Substitutions in a nanobody against a Mesorhizobium cupin

The target was a cupin domain-containing protein from an unclassified Mesorhizobium, possibly just one domain of it. Its site spanned strands and loops, mixing aromatic side chains with polar and charged ones.

Target sequence: MHVAAANGAAGLCIFEQWVGPGSGAPTHAHMVEEVLTVIAGEAEMWVDDRRAVLAAGQSLIIPAHRKHGFRNVASGTLHIHAVLASPIFEASFDGAAEPVRRWTA

Starting nanobody, 121 residues: QVQLVETGGGLVQPGGSLRLSCTASGFTVSSYFMHWVRQAPGKGLEWLSSIQAKSDKTSYADSVKGRFTISRDNAKNTLYLQMNSLQPDDTAVYFCARDNDDGYGFAMDYWGQGTQVTVSS

A model of the two together, with the target as the first chain:
Amino acid sequence: MHVAAANGAAGLCIFEQWVGPGSGAPTHAHMVEEVLTVIAGEAEMWVDDRRAVLAAGQSLIIPAHRKHGFRNVASGTLHIHAVLASPIFEASFDGAAEPVRRWTA
Amino acid sequence: QVQLVETGGGLVQPGGSLRLSCTASGFTVSSYFMHWVRQAPGKGLEWLSSIQAKSDKTSYADSVKGRFTISRDNAKNTLYLQMNSLQPDDTAVYFCARDNDDGYGFAMDYWGQGTQVTVSS
């Protein structure tokens, strides 16, 4: 985590992830807009029923409330940078009753 | 070295049951949120169930609630998924996964190789 409510952010959450081959984020949603950028490697990303493979330097805008996920489809480490339009990371797995929250004040 | 190994998959008829096992090495399963996830052909990763670290509180996706049960045996360092009333739509590769809740966002950090479950008459 680089920027969040936990270290004084008022409107944004910024973090990075390093994801091994075959690993990823299951389908989930946020209450706010997210931008995912591939820094290195390749990720299969989906938003609702649409799918694409993103490579280094490519970004995806995920509108608020849209179901999405990603998986490392290459043999090396996937490096992702993420920005959420909220100072608190909150995400809900598809079909879950409760969200996951991180980096609160 | 962290490893997760899923076993117990196979071919089963509609309405049948299976129990999946996930044996962990290199960490203690009771110290992490643990998940079951599946991937059907041509689909994305579907979260199914979680069990919380230390508290044994569980959660389920609506699609499996009432049919699937997550549990853990701390003495064997093993996670389980009991699957009942299986239907063809449950056909998928099933993975156990360790949560990445220590500041790396939402992706789970370690997954097993998966075990195939096929529901077919």
């Amino acid at each position: 985590m680089h920027v969040a409510a936990a270290n004084g952010a008022a409107g944004l959450c910024i973090f990075e992830q390093w994801v091994g081959p075959g690993s990823g984020a299951p389908t989930h949603a946020h209450m706010v807009e997210e931008v995912l950028t591939v820094i290195a490697g390749e990720a299969e990303m989906w938003v609702d029923d649409r799918r694409a493979v993103l490579a280094a330097g490519q970004s995806l805008i995920i509108p608020a409330h849209r179901k999405h996920g990603f998986r490392n489809v290459a043999s090396g480490t996937l490096h992702i940078h993420a920005v959420l339009a909220s100072p608190i990371f909150e995400a809900s797995f598809d079909g879950a009753a409760e969200p996951v929250r991180r980096w609160t004040a | 070295q962290v490893q997760l190994v899923e076993t117990g998959g196979g071919l089963v008829q509609p309405g049948g049951s299976l129990r999946l096992s996930c044996t962990a090495s290199g960490f203690t399963v009771s110290s992490y949120f643990m998940h079951w996830v599946r991937q059907a052909p041509g689909k994305g990763l579907e979260w199914l169930s979680s069990i919380q670290a230390k508290s044994d509180k569980t959660s389920y996706a609506d699609s499996v609630k009432g049919r699937f049960t997550i549990s853990r045996d701390n003495a064997k360092n093993t996670l389980y998924l009991q699957m009942n009333s299986l239907q063809p739509d449950d056909t998928a590769v099933y993975f156990c996964a360790r949560d990445n809740d220590d500041g790396y966002g939402f992706a789970m950090d370690y997954w097993g190789q998966g075990t195939q479950v096929t529901v077919s008459s």

Numbering runs sequentially along each chain rather than by an antibody scheme. All structures and binding outcomes here were computed, not measured.

Initially, binder framework residues V37, L45 and W47 surrounded target P26. In the binder's CDR3 loop, where every substitution fell, D99 formed a salt bridge with target R102, and F106 lay against a largely nonpolar patch of target H28, F89, A91, F93 and V100.

1. Here's what D to P at position 99, D to K at 101 and F to T at 106 did: they lowered predicted affinity. Binder P99 lost the salt bridge, and K101 lacked aspartate's faint contact with target R102. The smaller T106 hydrogen-bonded to target H28 but no longer reached A91 or V100. Any of these losses could have contributed.

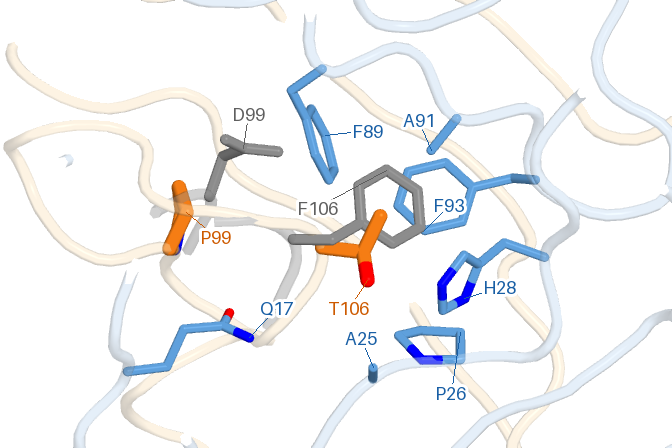
F to T at 106 and D to P at 99 with target H28, F89 and F93; old side chains are gray, new ones orange and target residues blue. In every panel, a dashed line is a polar contact in that particular model; only those that persist from model to model count as bonds in the text.

2. Substituting D to P at position 101, Y to F at 104 and F to K at 106 sharply reduced predicted affinity. Binder Y104 had touched target Q17 and W18, but this mutant could not be placed reliably. Putting charged lysine where a ring had covered the nonpolar patch was one plausible cause.

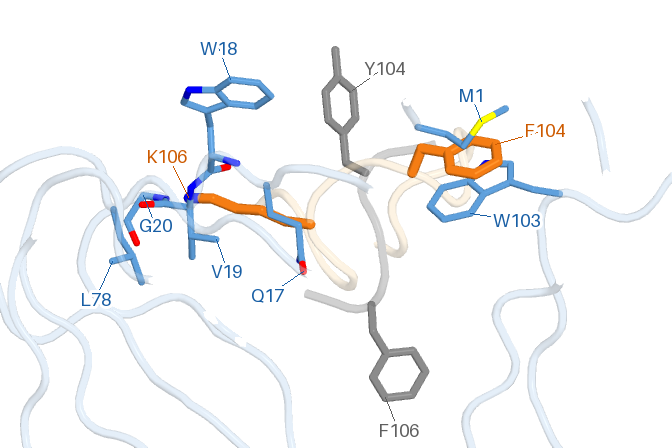
F to K at 106 and Y to F at 104, overlaid on the earlier pose, with target Q17 and W18.

3. A to F at position 107 gave a likely better binder, which became the current lead. Alanine had touched only target F70, whereas the ring reached target F15, Q17, F89, R102 and W103. Binder D102 also gained a salt bridge to target R102. These gains apparently outweighed backbone hydrogen bonds lost at binder G105 and M108.

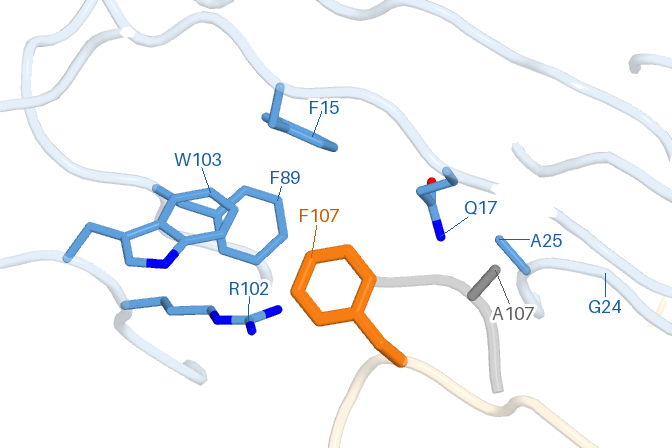
A to F at 107 with target F15, Q17, F89 and W103.

4. D to N at position 102 lowered predicted affinity relative to the current lead. Asparagine kept roughly the same shape without the charge, and the salt bridge to target R102 disappeared. Binder D101 paired with that arginine instead, seemingly an incomplete replacement.

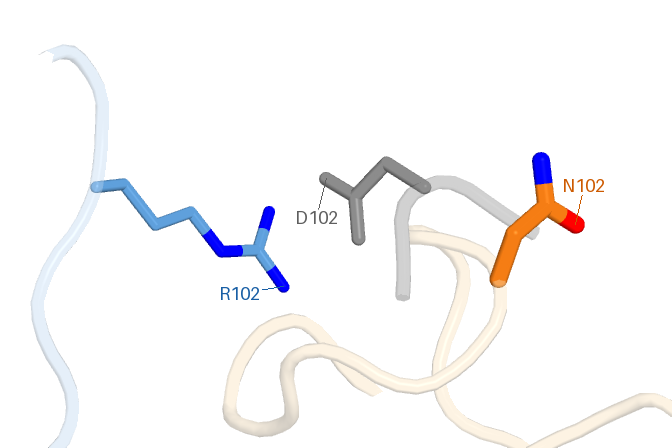
D to N at binder position 102 with target R102.

5. The F to S substitution at position 106 greatly reduced predicted affinity. No dependable pose emerged, but small, polar serine presumably could not cover the patch around target F89 and F93 as phenylalanine had.

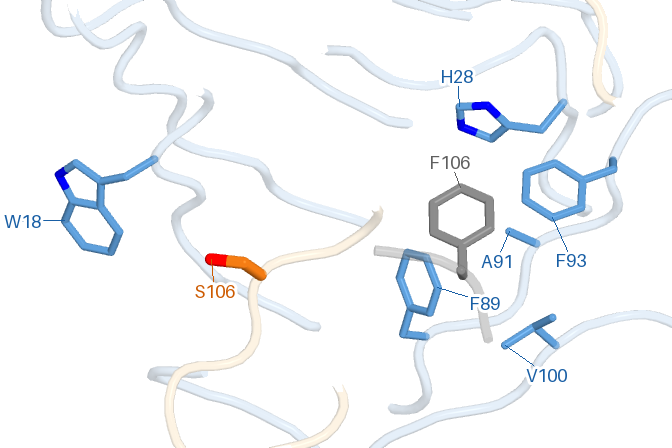
F to S at 106, overlaid on the earlier pose, with target H28, F89 and F93.

6. G to Y at position 105, F to R at 106 and F to E at 107 made a likely far poorer binder than the current lead. Its placement was uncertain. Charges replaced both rings that had met target F89, while bulk replaced a glycine that had grazed target F93 and V100, so the blame could not be divided.

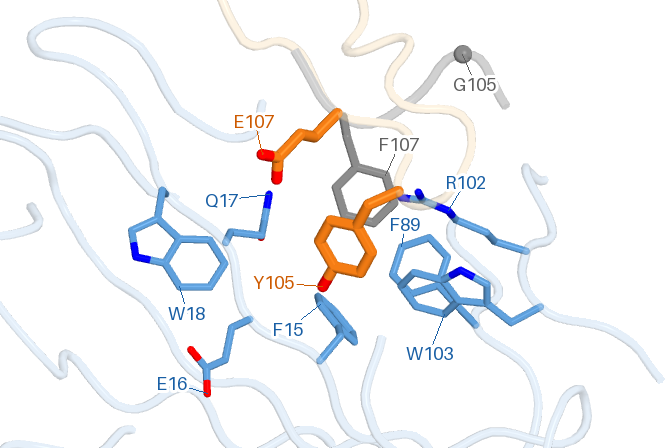
F to E at 107 and G to Y at 105, overlaid on the earlier pose, with target F15, Q17 and W103.

7. On its own, F to K at position 106 lowered predicted affinity steeply. The new contacts could not be trusted, but a flexible, charged chain seemed a poor substitute for a flat ring against target F89, A91 and F93.

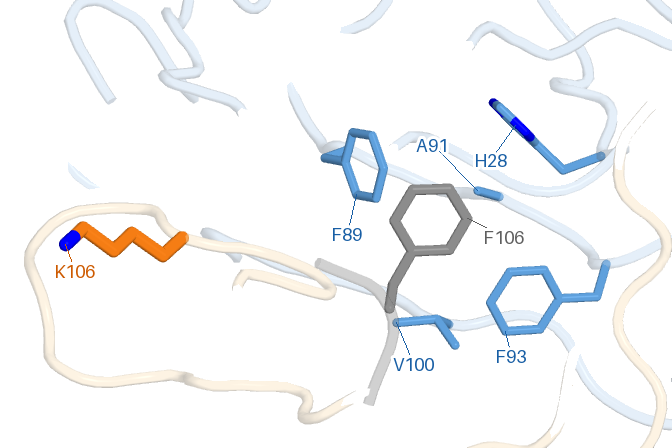
F to K at 106, overlaid on the earlier pose, with target F89, A91 and F93.

8. The Y to R substitution at position 104 enhanced predicted affinity and was carried forward. Tyrosine had rested against target R101 and R102, while arginine touched only R102. The contacts did not explain the gain.

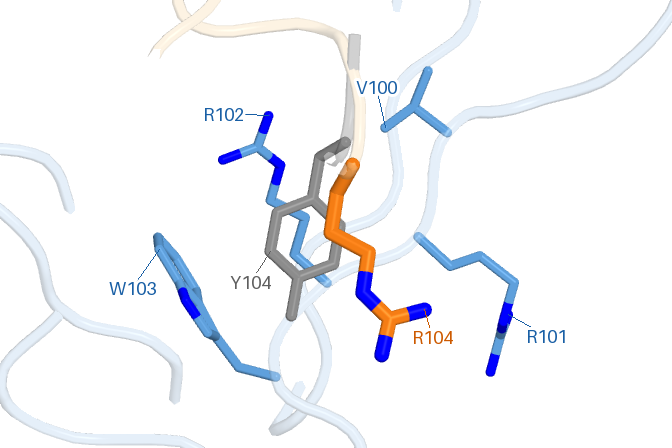
Y to R at 104 with target R101 and R102.

9. N to Y at position 100 left a likely much weaker binder than the current lead. Asparagine had only brushed target R102, and tyrosine found no lasting partner. So small a contact change hardly explained the drop, which may have reflected loop shape.

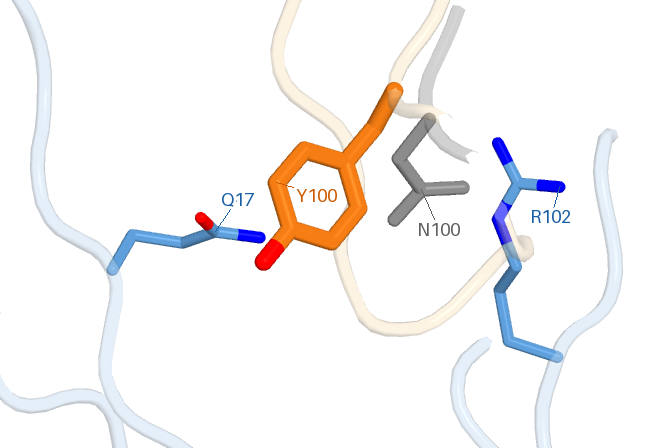
N to Y at 100 with target Q17 and R102.

10. Here's what R to N at position 104, F to P at 106 and M to F at 108 did: they raised predicted affinity, and all joined the current lead. The pose shifted. Binder N104 left target R102 for Q17 and a hydrogen bond to the W18 backbone. Binder P106 settled against target F15, F89 and W103, with a backbone hydrogen bond to R102. Meanwhile binder F107 moved onto target A25, H28 and A91, covering the patch vacated by F106, which may be why losing that ring was now tolerated. Binder F108 kept methionine's contacts with target P26 and F93, and binder D102 lost its salt bridge. No single substitution could be credited.

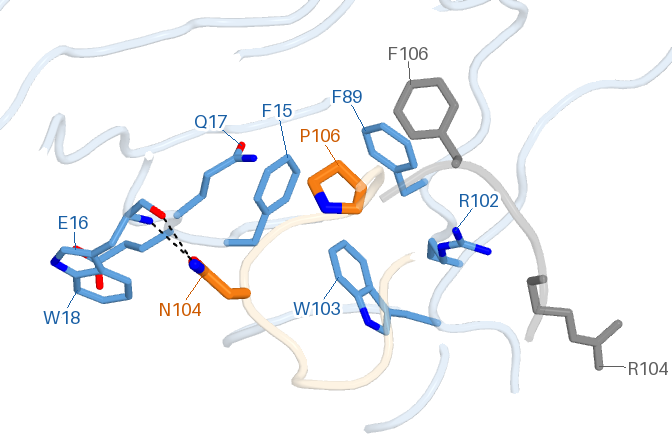
F to P at 106 and R to N at 104, with the old binder overlaid on the new pose, beside target F15, Q17, W18 and W103.

11. The F to Y substitution at position 107 strongly reduced predicted affinity. The ring left target F89, A91, F93 and V100 for F15, Q17 and F70, and binder N104 lost its hydrogen bond. The nonpolar patch probably accommodated the added hydroxyl poorly.

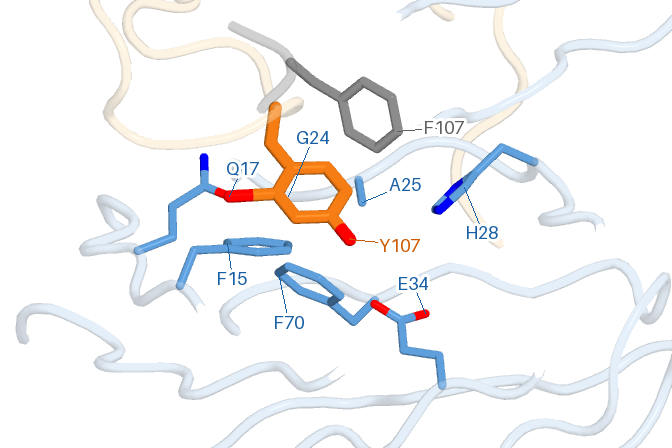
F to Y at 107 with target F15, Q17, H28 and F70.

12. N to G at position 100 yielded a likely far poorer binder. The faint contact with target R102 vanished, as did hydrogen bonds from binder N104 and P106 and the contact between binder F107 and target A91. With both larger and smaller replacements faring badly, asparagine may have supported the loop's conformation.

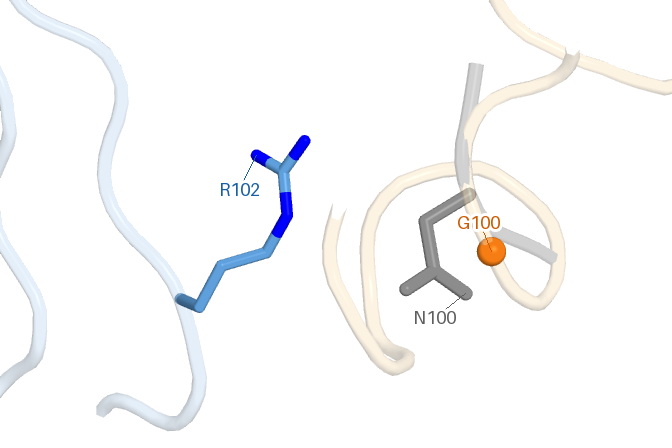
N to G at 100 with target R102.

13. Together, D to N at position 99, N to D at 104 and F to Y at 107 lowered predicted affinity severely. No reliable complex was obtained. The mutant removed the charge paired with target R102, added one where the binder had met target Q17, and repeated a tyrosine already costly alone.

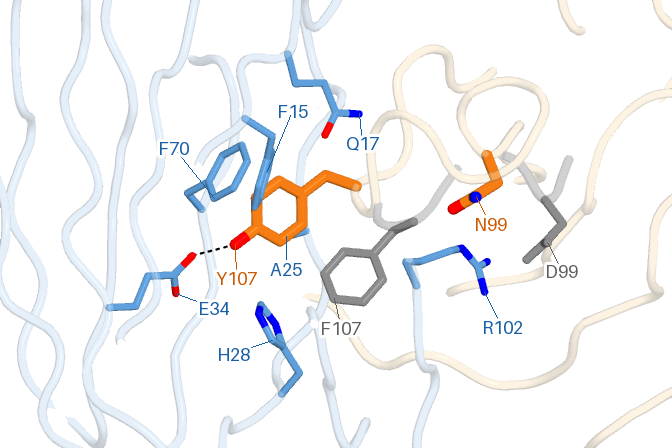
F to Y at 107 and D to N at 99 with target H28, F70 and R102.

14. The F to I substitution at position 107 greatly reduced predicted affinity. Isoleucine retained only target F89 from the ring's partners, and binder P106 lost target F15 and F89. Being hydrophobic was apparently insufficient without phenylalanine's reach and flat shape.

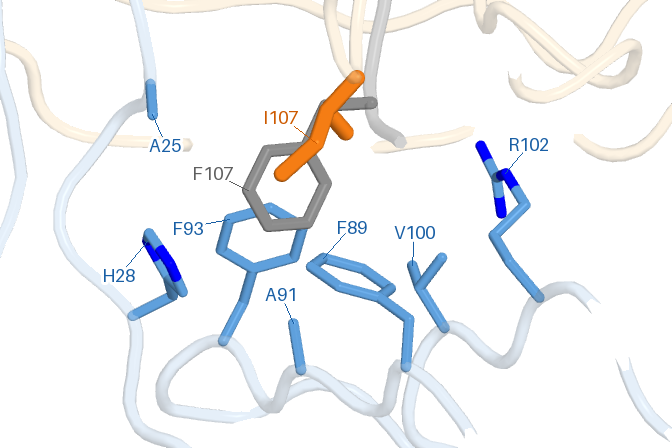
F to I at 107 with target H28, F89 and F93.

15. P to K at position 106, F to W at 107 and F to K at 108 produced a likely much poorer binder than the current lead. Its pose was unresolved. Lysines replaced nonpolar contacts with target F15 and P26, among others, and tryptophan may have been too large, though none of these effects was isolated.

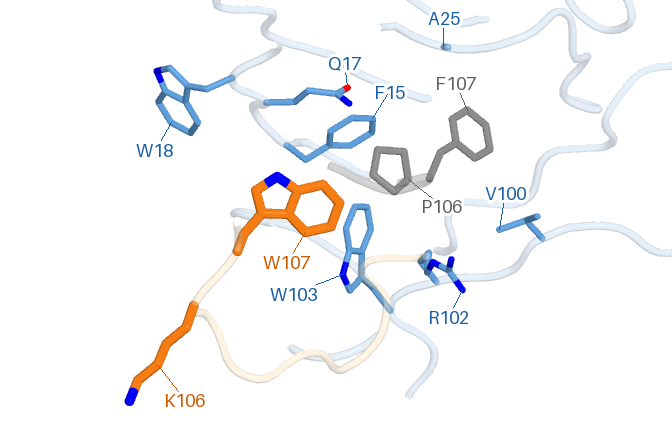
F to W at 107 and P to K at 106, overlaid on the earlier pose, with target F15, A25 and W103.

16. Reverting F to A at position 107 lowered predicted affinity sharply. Alanine reached only target A25 and F70, the pose shifted, and binder D99 lost its salt bridge. Binder P106 picked up target A25 and H28, apparently without making up for the ring.

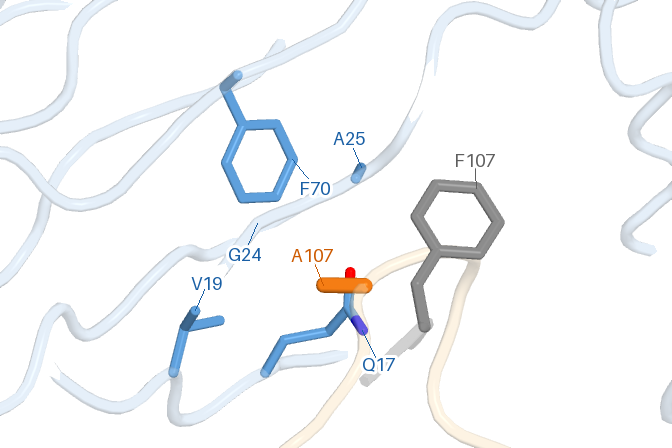
F to A at 107, with the old binder overlaid on the new pose, beside target A25 and F70.

17. The G to S substitution at position 105 was roughly neutral for predicted affinity and was not kept. Glycine had skimmed target F15, E16, Q17 and W103. Serine hydrogen-bonded to target Q17 while binder N104 lost its bond to target W18, perhaps an even trade.

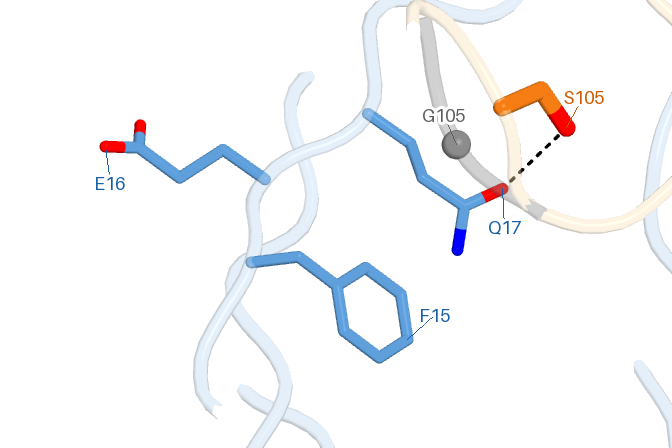
G to S at 105 with target F15, E16 and Q17.

The best design overall was mutant 10, with a confidently modelled interface and far better predicted binding than the start. It carried Y to N at position 104, F to P at 106, A to F at 107 and M to F at 108.

Final sequence: QVQLVETGGGLVQPGGSLRLSCTASGFTVSSYFMHWVRQAPGKGLEWLSSIQAKSDKTSYADSVKGRFTISRDNAKNTLYLQMNSLQPDDTAVYFCARDNDDGNGPFFDYWGQGTQVTVSS

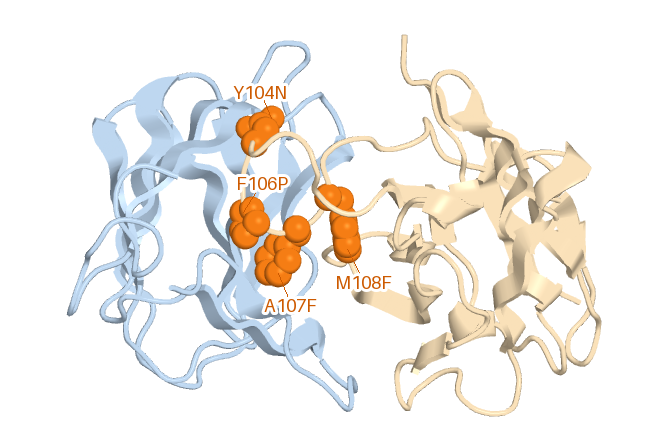
The final complex, with the target pale blue, the binder pale orange and side chains that differ from the start as orange spheres.

Above all, the predictions favored a phenylalanine on the patch formed by target H28, F89, A91, F93 and V100, supplied first by binder position 106 and finally by 107. Around it, they favored a combination of polar N104 near target Q17 and W18, compact P106 against target F15 and W103, and nonpolar F108 against target P26 and F93. The best design also kept acidic D99 opposite target R102 and hydrophobic framework residues V37, L45, W47 and W111 around target P26, although the framework was never varied. The predictions disfavored replacing binder F107 with tyrosine, isoleucine or alanine, putting polar or charged side chains on the patch, and exchanging binder N100 for tyrosine or glycine, despite how little it touched the target.